# Reshaping an antibody against a Symploca autophagy-related protein

The surface our antibody covered was a patch of helices and loops, partly hydrophobic and partly acidic, on an autophagy-related protein from an unclassified Symploca.

Target sequence: MHFEVRFADFLKMLSKYPDRVPVIVEKSEGSMMPDLDKPKYFVPATLTVSAFIYTIRVRLNLAEEKDLSFLIKKKVITDISNTMETIYSEYEDEDGFLYIAYS

Starting antibody variable domains: VH: QVQLKESGPGLVAPSQSLSITCTVSGLPVTSNYANWVRQPPGKGLEWLGMILYAGSVYYNSTLKSRLSISKDNSKSQIFLKMNSLQTIDDARYYCVRAVTRANLFGYWGQGTLVTVSA VL: QAVVTQESALTTSPGETVTLTCRSSTGAVTAGNAANWVQEKPDHLFTGLIGATSNRVPGVPARFSGSLIGDKAALTITGAQTEDEAIYFCALGVGDNLVFGGGTKLTVL

Predicted structure:
Amino acid sequence: MHFEVRFADFLKMLSKYPDRVPVIVEKSEGSMMPDLDKPKYFVPATLTVSAFIYTIRVRLNLAEEKDLSFLIKKKVITDISNTMETIYSEYEDEDGFLYIAYS
Amino acid sequence: QVQLKESGPGLVAPSQSLSITCTVSGLPVTSNYANWVRQPPGKGLEWLGMILYAGSVYYNSTLKSRLSISKDNSKSQIFLKMNSLQTIDDARYYCVRAVTRANLFGYWGQGTLVTVSA
Amino acid sequence: QAVVTQESALTTSPGETVTLTCRSSTGAVTAGNAANWVQEKPDHLFTGLIGATSNRVPGVPARFSGSLIGDKAALTITGAQTEDEAIYFCALGVGDNLVFGGGTKLTVL
């Protein structure tokens, strides 16, 4: 990996959000879902994936019958009872952010 | 409980390489950040580097050219390699695990003593 | 090179409040320096106490607290106990490094 995030900036992020994990949320390629207005989230580490899916549903203003799925590296996350910290520790990108797509 | 145990060579000839293995039990290697720290005899602590969840590493900038930190998740191990050792590198070397993202130096191994003998 | 400076030694008594400080040569210590505090007891027994200035490691007694005081990071022990006799190190993020102070030897008499 090329380190584009300086250590000083990494430490500032940890200091400002000590109990959160940094996440970038973007629309999956080809999805008909609405765009998000803000892609960057600092999510409580103990929040479940299912709870974060609900948060994104609310921000997208989706009808209750619309399904929303999260993908990491183009694979749908199936165990949505895991915490955000758990999937962050498994799938963190080299820049220190977890990248999640929605569809 | 998280336990960390460093295993290293004890003695290293000048100009040779050091390899130390940290074996982690109690939690997977990928669950938190890990650091290498050393303490020369009778002196304070010096941070060597930190490995992130994904395996990316931040190194002490003054030592970066001689250091390599890596891990093997299947063996619950974290590795330190340091090249071109000299007597100034005599120290006890510690594997140090974060407890949370904020608590970078929460869990420490017992350390392993490395002596560079001329 | 950045230097992180701590008192070399302090003496306190059981039940007293003592404050250890941690100063950076590069300027005032802020939350962005991510101060961590570590305790060393005999036989190279190290344990973390505080991270991110004030976040206590789980299981660390409540008498240990971290803060910023003026331009320094501080570790305060409220109601010191005899088992708190130890060497205390701070670490600060300065530039692209984590830099440890020289350590404070705390004696509890």

Every structure and binding effect here came from computation, not experiment. Numbering runs sequentially along each chain. Antibody residues are labelled heavy or light, and all others belong to the target. Each mutant was built on the best design so far, the reference, and compared with it.

## Heavy N32→L + heavy L52→A + heavy Y58→E

We began with heavy N32, which had no steady contact, and two CDR-H2 residues. Heavy L52 rested on F10, while heavy Y58 covered F7 and F10 and hydrogen-bonded to the V5 backbone.

The mutant was predicted to bind more weakly. The leucine stayed uninvolved, the alanine only grazed E92, and the glutamate kept just F7. Uncovering the hydrophobic F10 ring probably hurt.

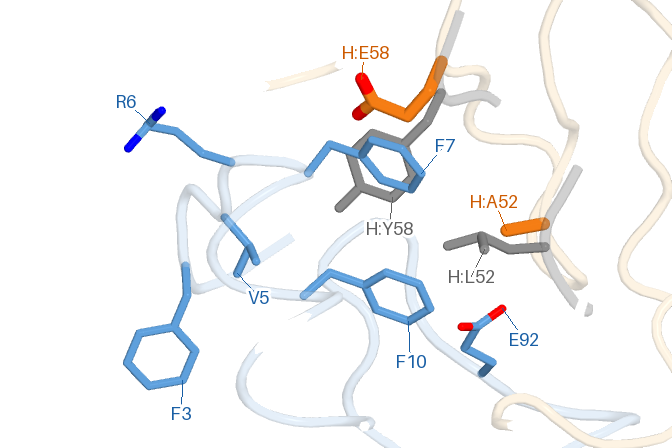
Heavy Y58→E + heavy L52→A near V5, F7, F10 and E92, with old side chains gray, new ones orange and target residues blue. These views use one predicted model apiece and draw its polar contacts as dashes; the text goes by what most predictions agree on, which may be fewer bonds.

## Heavy Y58→I + heavy R101→L

Heavy Y58 lay over the two phenylalanines, while heavy R101, in CDR-H3, touched L14 and hydrogen-bonded to the R20 backbone.

The predicted effect was strongly negative, and no reliable pose emerged. Neither replacement side chain can form hydrogen bonds, which may have removed two anchors.

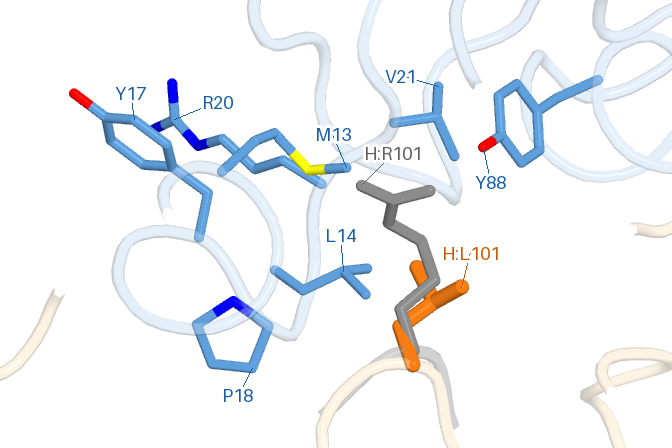
Heavy R101→L beside L14, Y17, R20 and Y88.

## Heavy T30→R + heavy Y53→G

Heavy T30, in CDR-H1, only brushed S89. Heavy Y53, in CDR-H2, lay against Y88, S89 and E92, with its backbone hydrogen-bonded to E92.

This mutant was predicted to bind more tightly and became the reference. The arginine formed a salt bridge with E85, the glycine made little contact, and heavy Y33 gained a hydrogen bond to E92. Better pairing with these acids may have outweighed the lost ring.

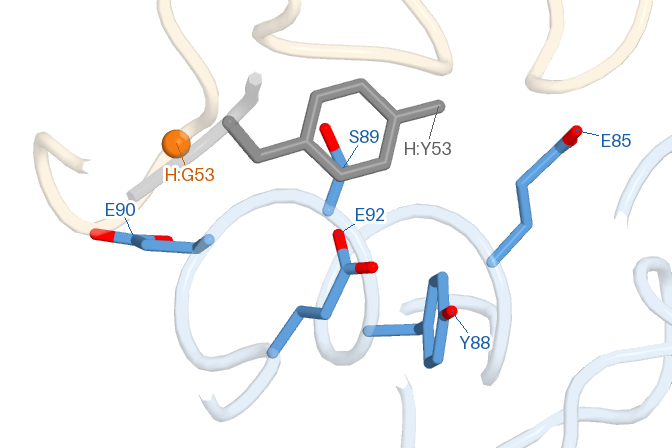
Heavy Y53→G near Y88, S89 and E92.

## Heavy R101→Y + light L98→F

Heavy R101 now touched L14 and Y88 and hydrogen-bonded to the Y17 and R20 backbones. Light L98, in CDR-L3, sat against F7.

Here the predicted effect was negative. The phenylalanine added L11 and the tyrosine fitted against L14, V21, E85 and Y88, but both bonds to Y17 and R20 vanished. Extra packing apparently could not replace them.

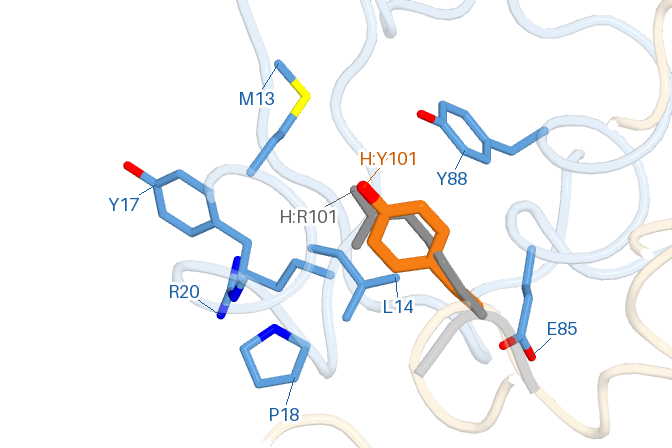
Heavy R101→Y among L14, Y17, R20, E85 and Y88.

## Heavy V29→Q + heavy L52→W + heavy A102→F

Heavy V29 skimmed T86, heavy L52 rested on F10, and heavy A102, in CDR-H3, met P18.

The mutant was predicted to bind far more weakly, with no dependable pose. All three side chains grew, so crowding was a plausible but unconfirmed cause.

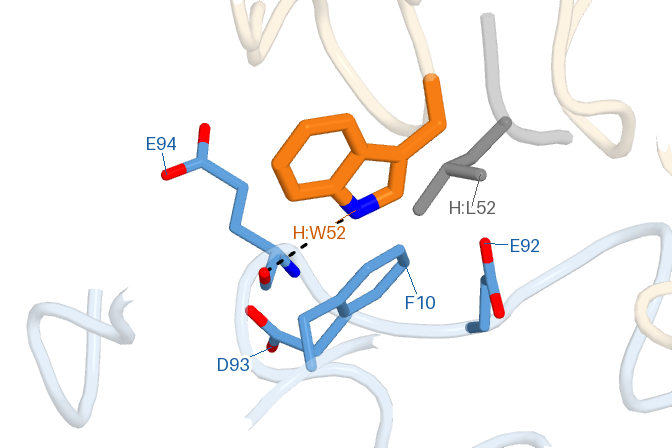
Heavy L52→W near F10, E92, D93 and E94.

## Light G32→F + light A34→S + light A52→S

In CDR-L1, light G32 grazed L11, K12 and S15, and light A34 touched L11. Light A52, in CDR-L2, brushed L14 and P18.

The predicted effect was negative. The phenylalanine reached K12, while the serines largely preserved the alanines' contacts. Those contacts offered no clear explanation.

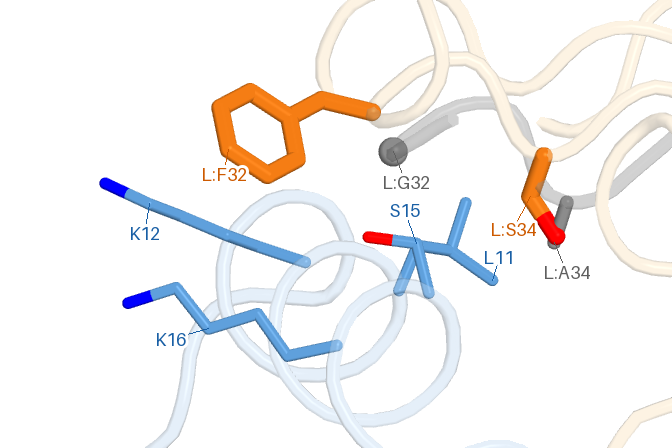
Light G32→F + light A34→S beside L11, K12 and S15.

## Heavy R30→T + light A34→F + light N97→D

Heavy R30 held the E85 salt bridge, light A34 touched L11, and light N97, in CDR-L3, scarcely reached F7.

This combination was predicted to bind more weakly. The phenylalanine spread across L11, L14 and S15, and the aspartate remained peripheral. Losing the salt bridge, along with heavy Y33's bond to E92, probably outweighed the added packing.

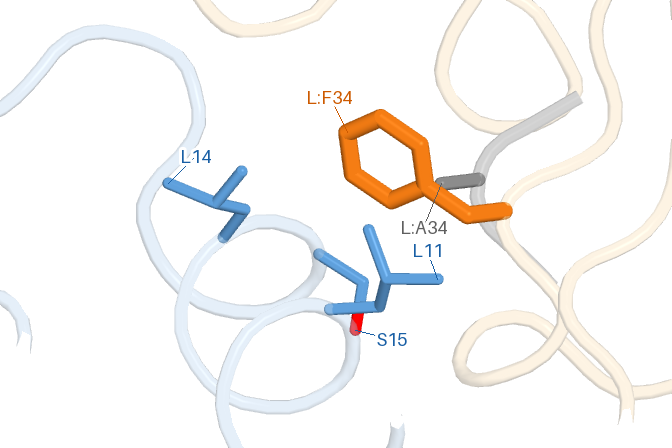
Light A34→F against L11, L14 and S15.

## Heavy Y33→L + heavy A102→V

Heavy Y33, in CDR-H1, both covered F10 and hydrogen-bonded to E92. Heavy A102 met P18.

The predicted effect was negative. Valine added L14, but leucine hardly reached F10 and offered E92 nothing, suggesting that heavy position 33 needed reach and a polar tip.

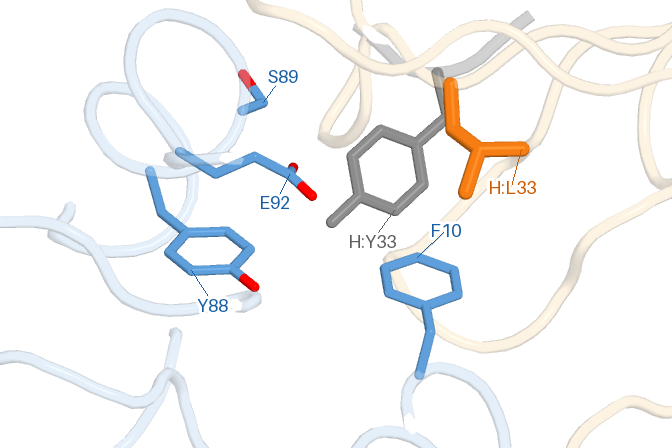
Heavy Y33→L near F10, Y88 and E92.

## Heavy Y33→R + light A52→P + light D96→R

Heavy Y33 spanned F10 and E92. Light A52 brushed L14 and P18, and light D96, in CDR-L3, skimmed R6, F7 and A8.

The mutant was predicted to bind far more tightly and became the reference. Heavy R33 lay against L14 and formed a salt bridge with E92, light P52 met S15, and light R96 grazed E4 and F7. Nearby, heavy N32 bonded to S89 and heavy L52 gained D93 and E94. Positive charge likely suited this acidic region, though the three mutations could not be credited separately.

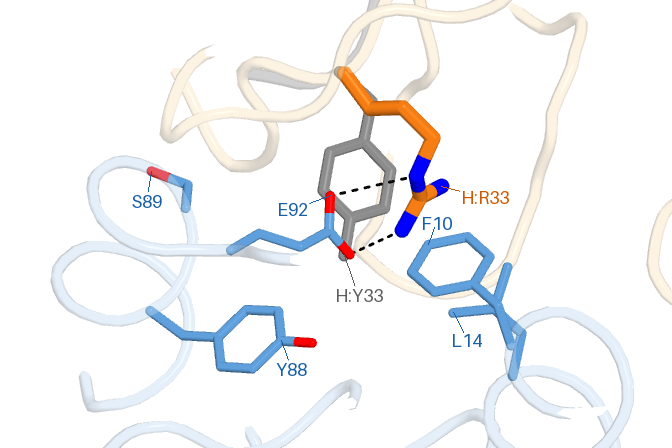
Heavy Y33→R among F10, L14, Y88 and E92.

## Heavy Y58→H + light N97→W

Heavy Y58 now covered F7, F10 and E94, while light N97 remained at the fringe of F7.

The predicted effect was strongly negative. Histidine kept those partners and added a bond to the E94 backbone, and tryptophan stayed peripheral. Heavy G53 lost its backbone bond with E92, hinting that CDR-H2 had shifted, but the contacts hardly explained so large a drop.

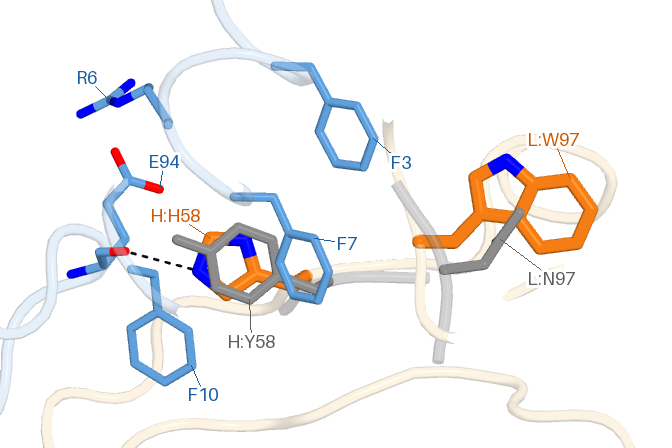
Heavy Y58→H + light N97→W near F7, F10 and E94.

## Heavy R33→Y + heavy L52→K + light A31→Q

Heavy R33 paired with E92, and heavy L52 touched F10, E92, D93 and E94. Light A31, in CDR-L1, bonded to S15 through its backbone.

This mutant was predicted to bind more weakly. Tyrosine returned to F10 and E92, and glutamine kept the S15 bond. Lysine took over the E92 salt bridge but lost the leucine's broad packing, apparently a poor trade.

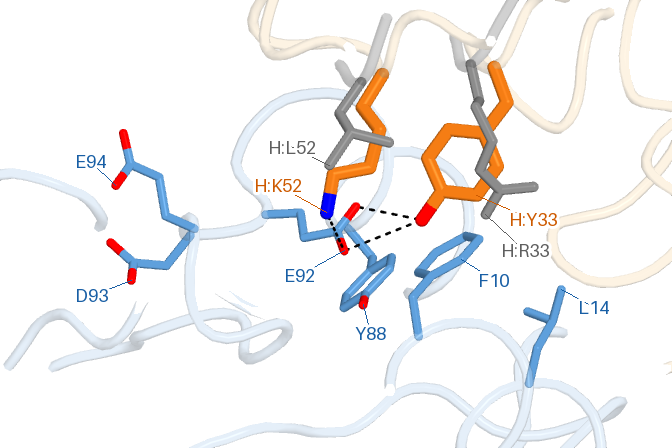
Heavy L52→K + heavy R33→Y around F10, L14 and E92.

## Heavy R30→T + light T53→A + light R96→D

Heavy R30 paired with E85, light T53 in CDR-L2 had no steady partner, and light R96 grazed E4 and F7.

The mutant was predicted to bind much more weakly. Threonine offered E85 a hydrogen bond in place of the salt bridge, while the light replacements made little or no contact. Removing two positive charges and adding a negative one probably clashed with the acidic surface.

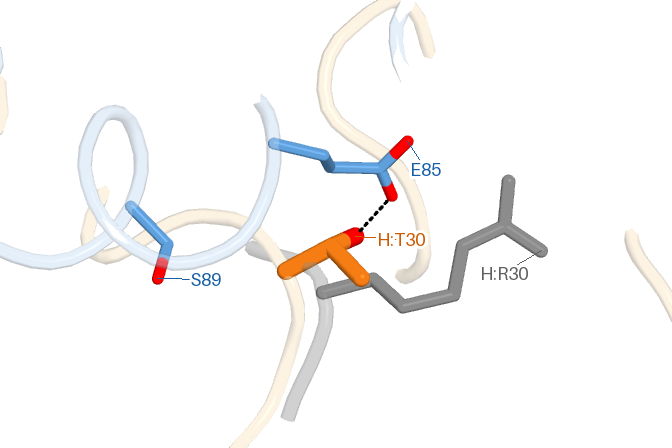
Heavy R30→T beside E85 and S89.

## Heavy R33→A + light P52→Y + light R96→N

Heavy R33 engaged L14 and E92, light P52 rested on S15, and light R96 lay at the interface's edge.

The predicted effect was strongly negative, and no pose could be trusted. Losing the salt bridge or forcing a large ring against the helix might have been responsible.

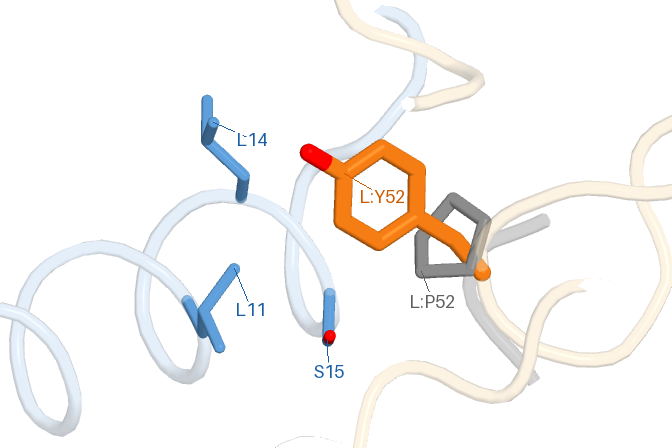
Light P52→Y near L11, L14 and S15.

## Heavy R30→K + heavy R33→Y + heavy R101→F

These three arginines held E85, E92 and the Y17 and R20 backbones, respectively.

The mutant was predicted to bind far more weakly. Lysine only skimmed E85 and S89, tyrosine met F10 and bonded to Y88, and phenylalanine lay against V21 and Y88. Both salt bridges and the backbone bonds were gone, which likely explained the loss. Keeping a positive charge at heavy position 30 did not preserve its pairing.

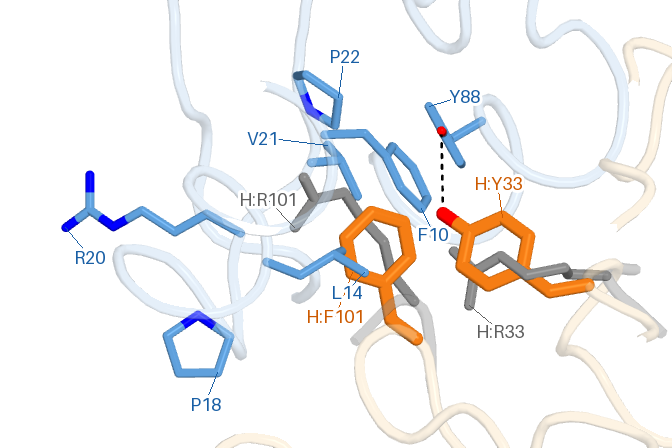
Heavy R101→F + heavy R33→Y among F10, R20, V21 and Y88.

## Heavy R33→M + heavy G53→N

Both original residues held E92, heavy R33 through its charge and heavy G53 through a backbone-to-backbone hydrogen bond.

The predicted effect was strongly negative. Asparagine touched S89 and hydrogen-bonded to E92, but methionine merely brushed F10. Neutral hydrogen bonds seemed a poor substitute for the salt bridge.

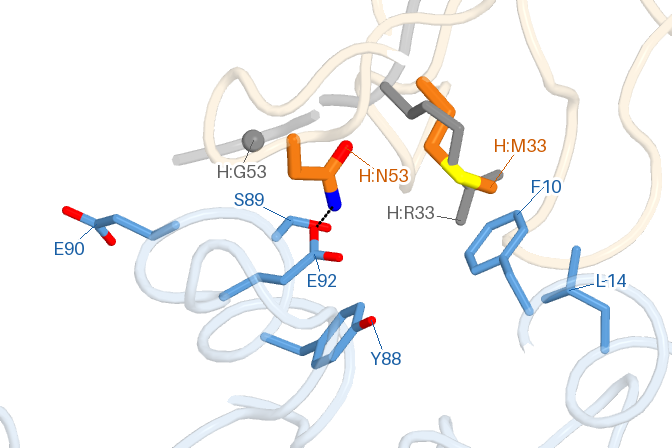
Heavy G53→N + heavy R33→M near F10, S89 and E92.

## Heavy R101→M + light N55→A

Heavy R101 touched L14, P22, E85 and Y88 while bonding to the Y17 and R20 backbones. Light N55, in CDR-L2, grazed P18 and D19.

This mutant was predicted to bind much more weakly. Alanine lost contact, and methionine nestled among D19, R20, V21, A45, E85 and Y88 without hydrogen bonds. Arginine's polar end probably mattered more than its length.

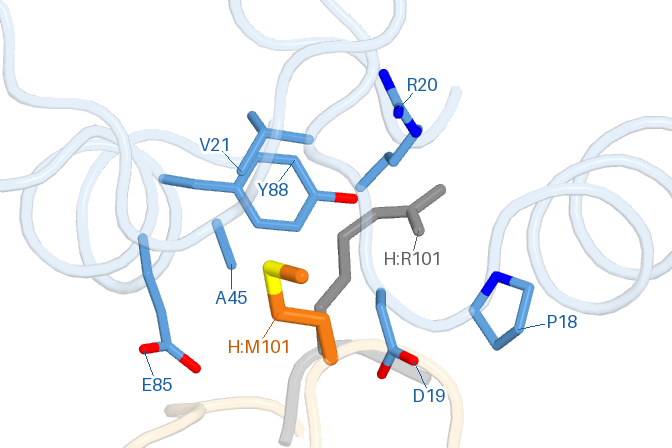
Heavy R101→M among R20, V21, E85 and Y88.

## What this target wants

The best design carried heavy T30→R + heavy Y33→R + heavy Y53→G + light A52→P + light D96→R. It was predicted to bind far more tightly than the start, with a confidently modelled interface.

Final sequence: VH: QVQLKESGPGLVAPSQSLSITCTVSGLPVRSNRANWVRQPPGKGLEWLGMILGAGSVYYNSTLKSRLSISKDNSKSQIFLKMNSLQTIDDARYYCVRAVTRANLFGYWGQGTLVTVSA VL: QAVVTQESALTTSPGETVTLTCRSSTGAVTAGNAANWVQEKPDHLFTGLIGPTSNRVPGVPARFSGSLIGDKAALTITGAQTEDEAIYFCALGVGRNLVFGGGTKLTVL

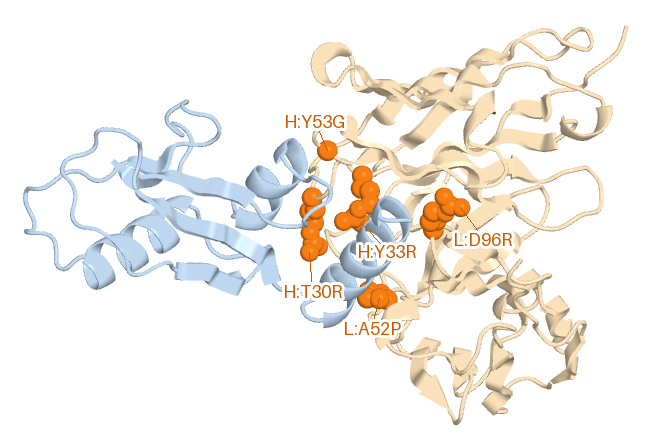
The final complex, with the target pale blue, the binder pale orange and side chains differing from the start as orange spheres.

Because mutations always came in groups, individual preferences remained inferences. The predictions favored three heavy-chain arginines: R30 for E85, R33 for E92, and R101 for the Y17 and R20 backbones. They also favored hydrophobic cover for F7, F10 and L11, supplied by heavy W47, M50, L52 and Y58 and light A34 and L98. Compact residues suited heavy G53 and A54, whose backbones held E92, and light P52 beside S15.

The predictions argued against adding acidic side chains, against extra bulk at heavy or light position 52, and especially against trading the arginines' salt bridges and hydrogen bonds for hydrophobic contact alone.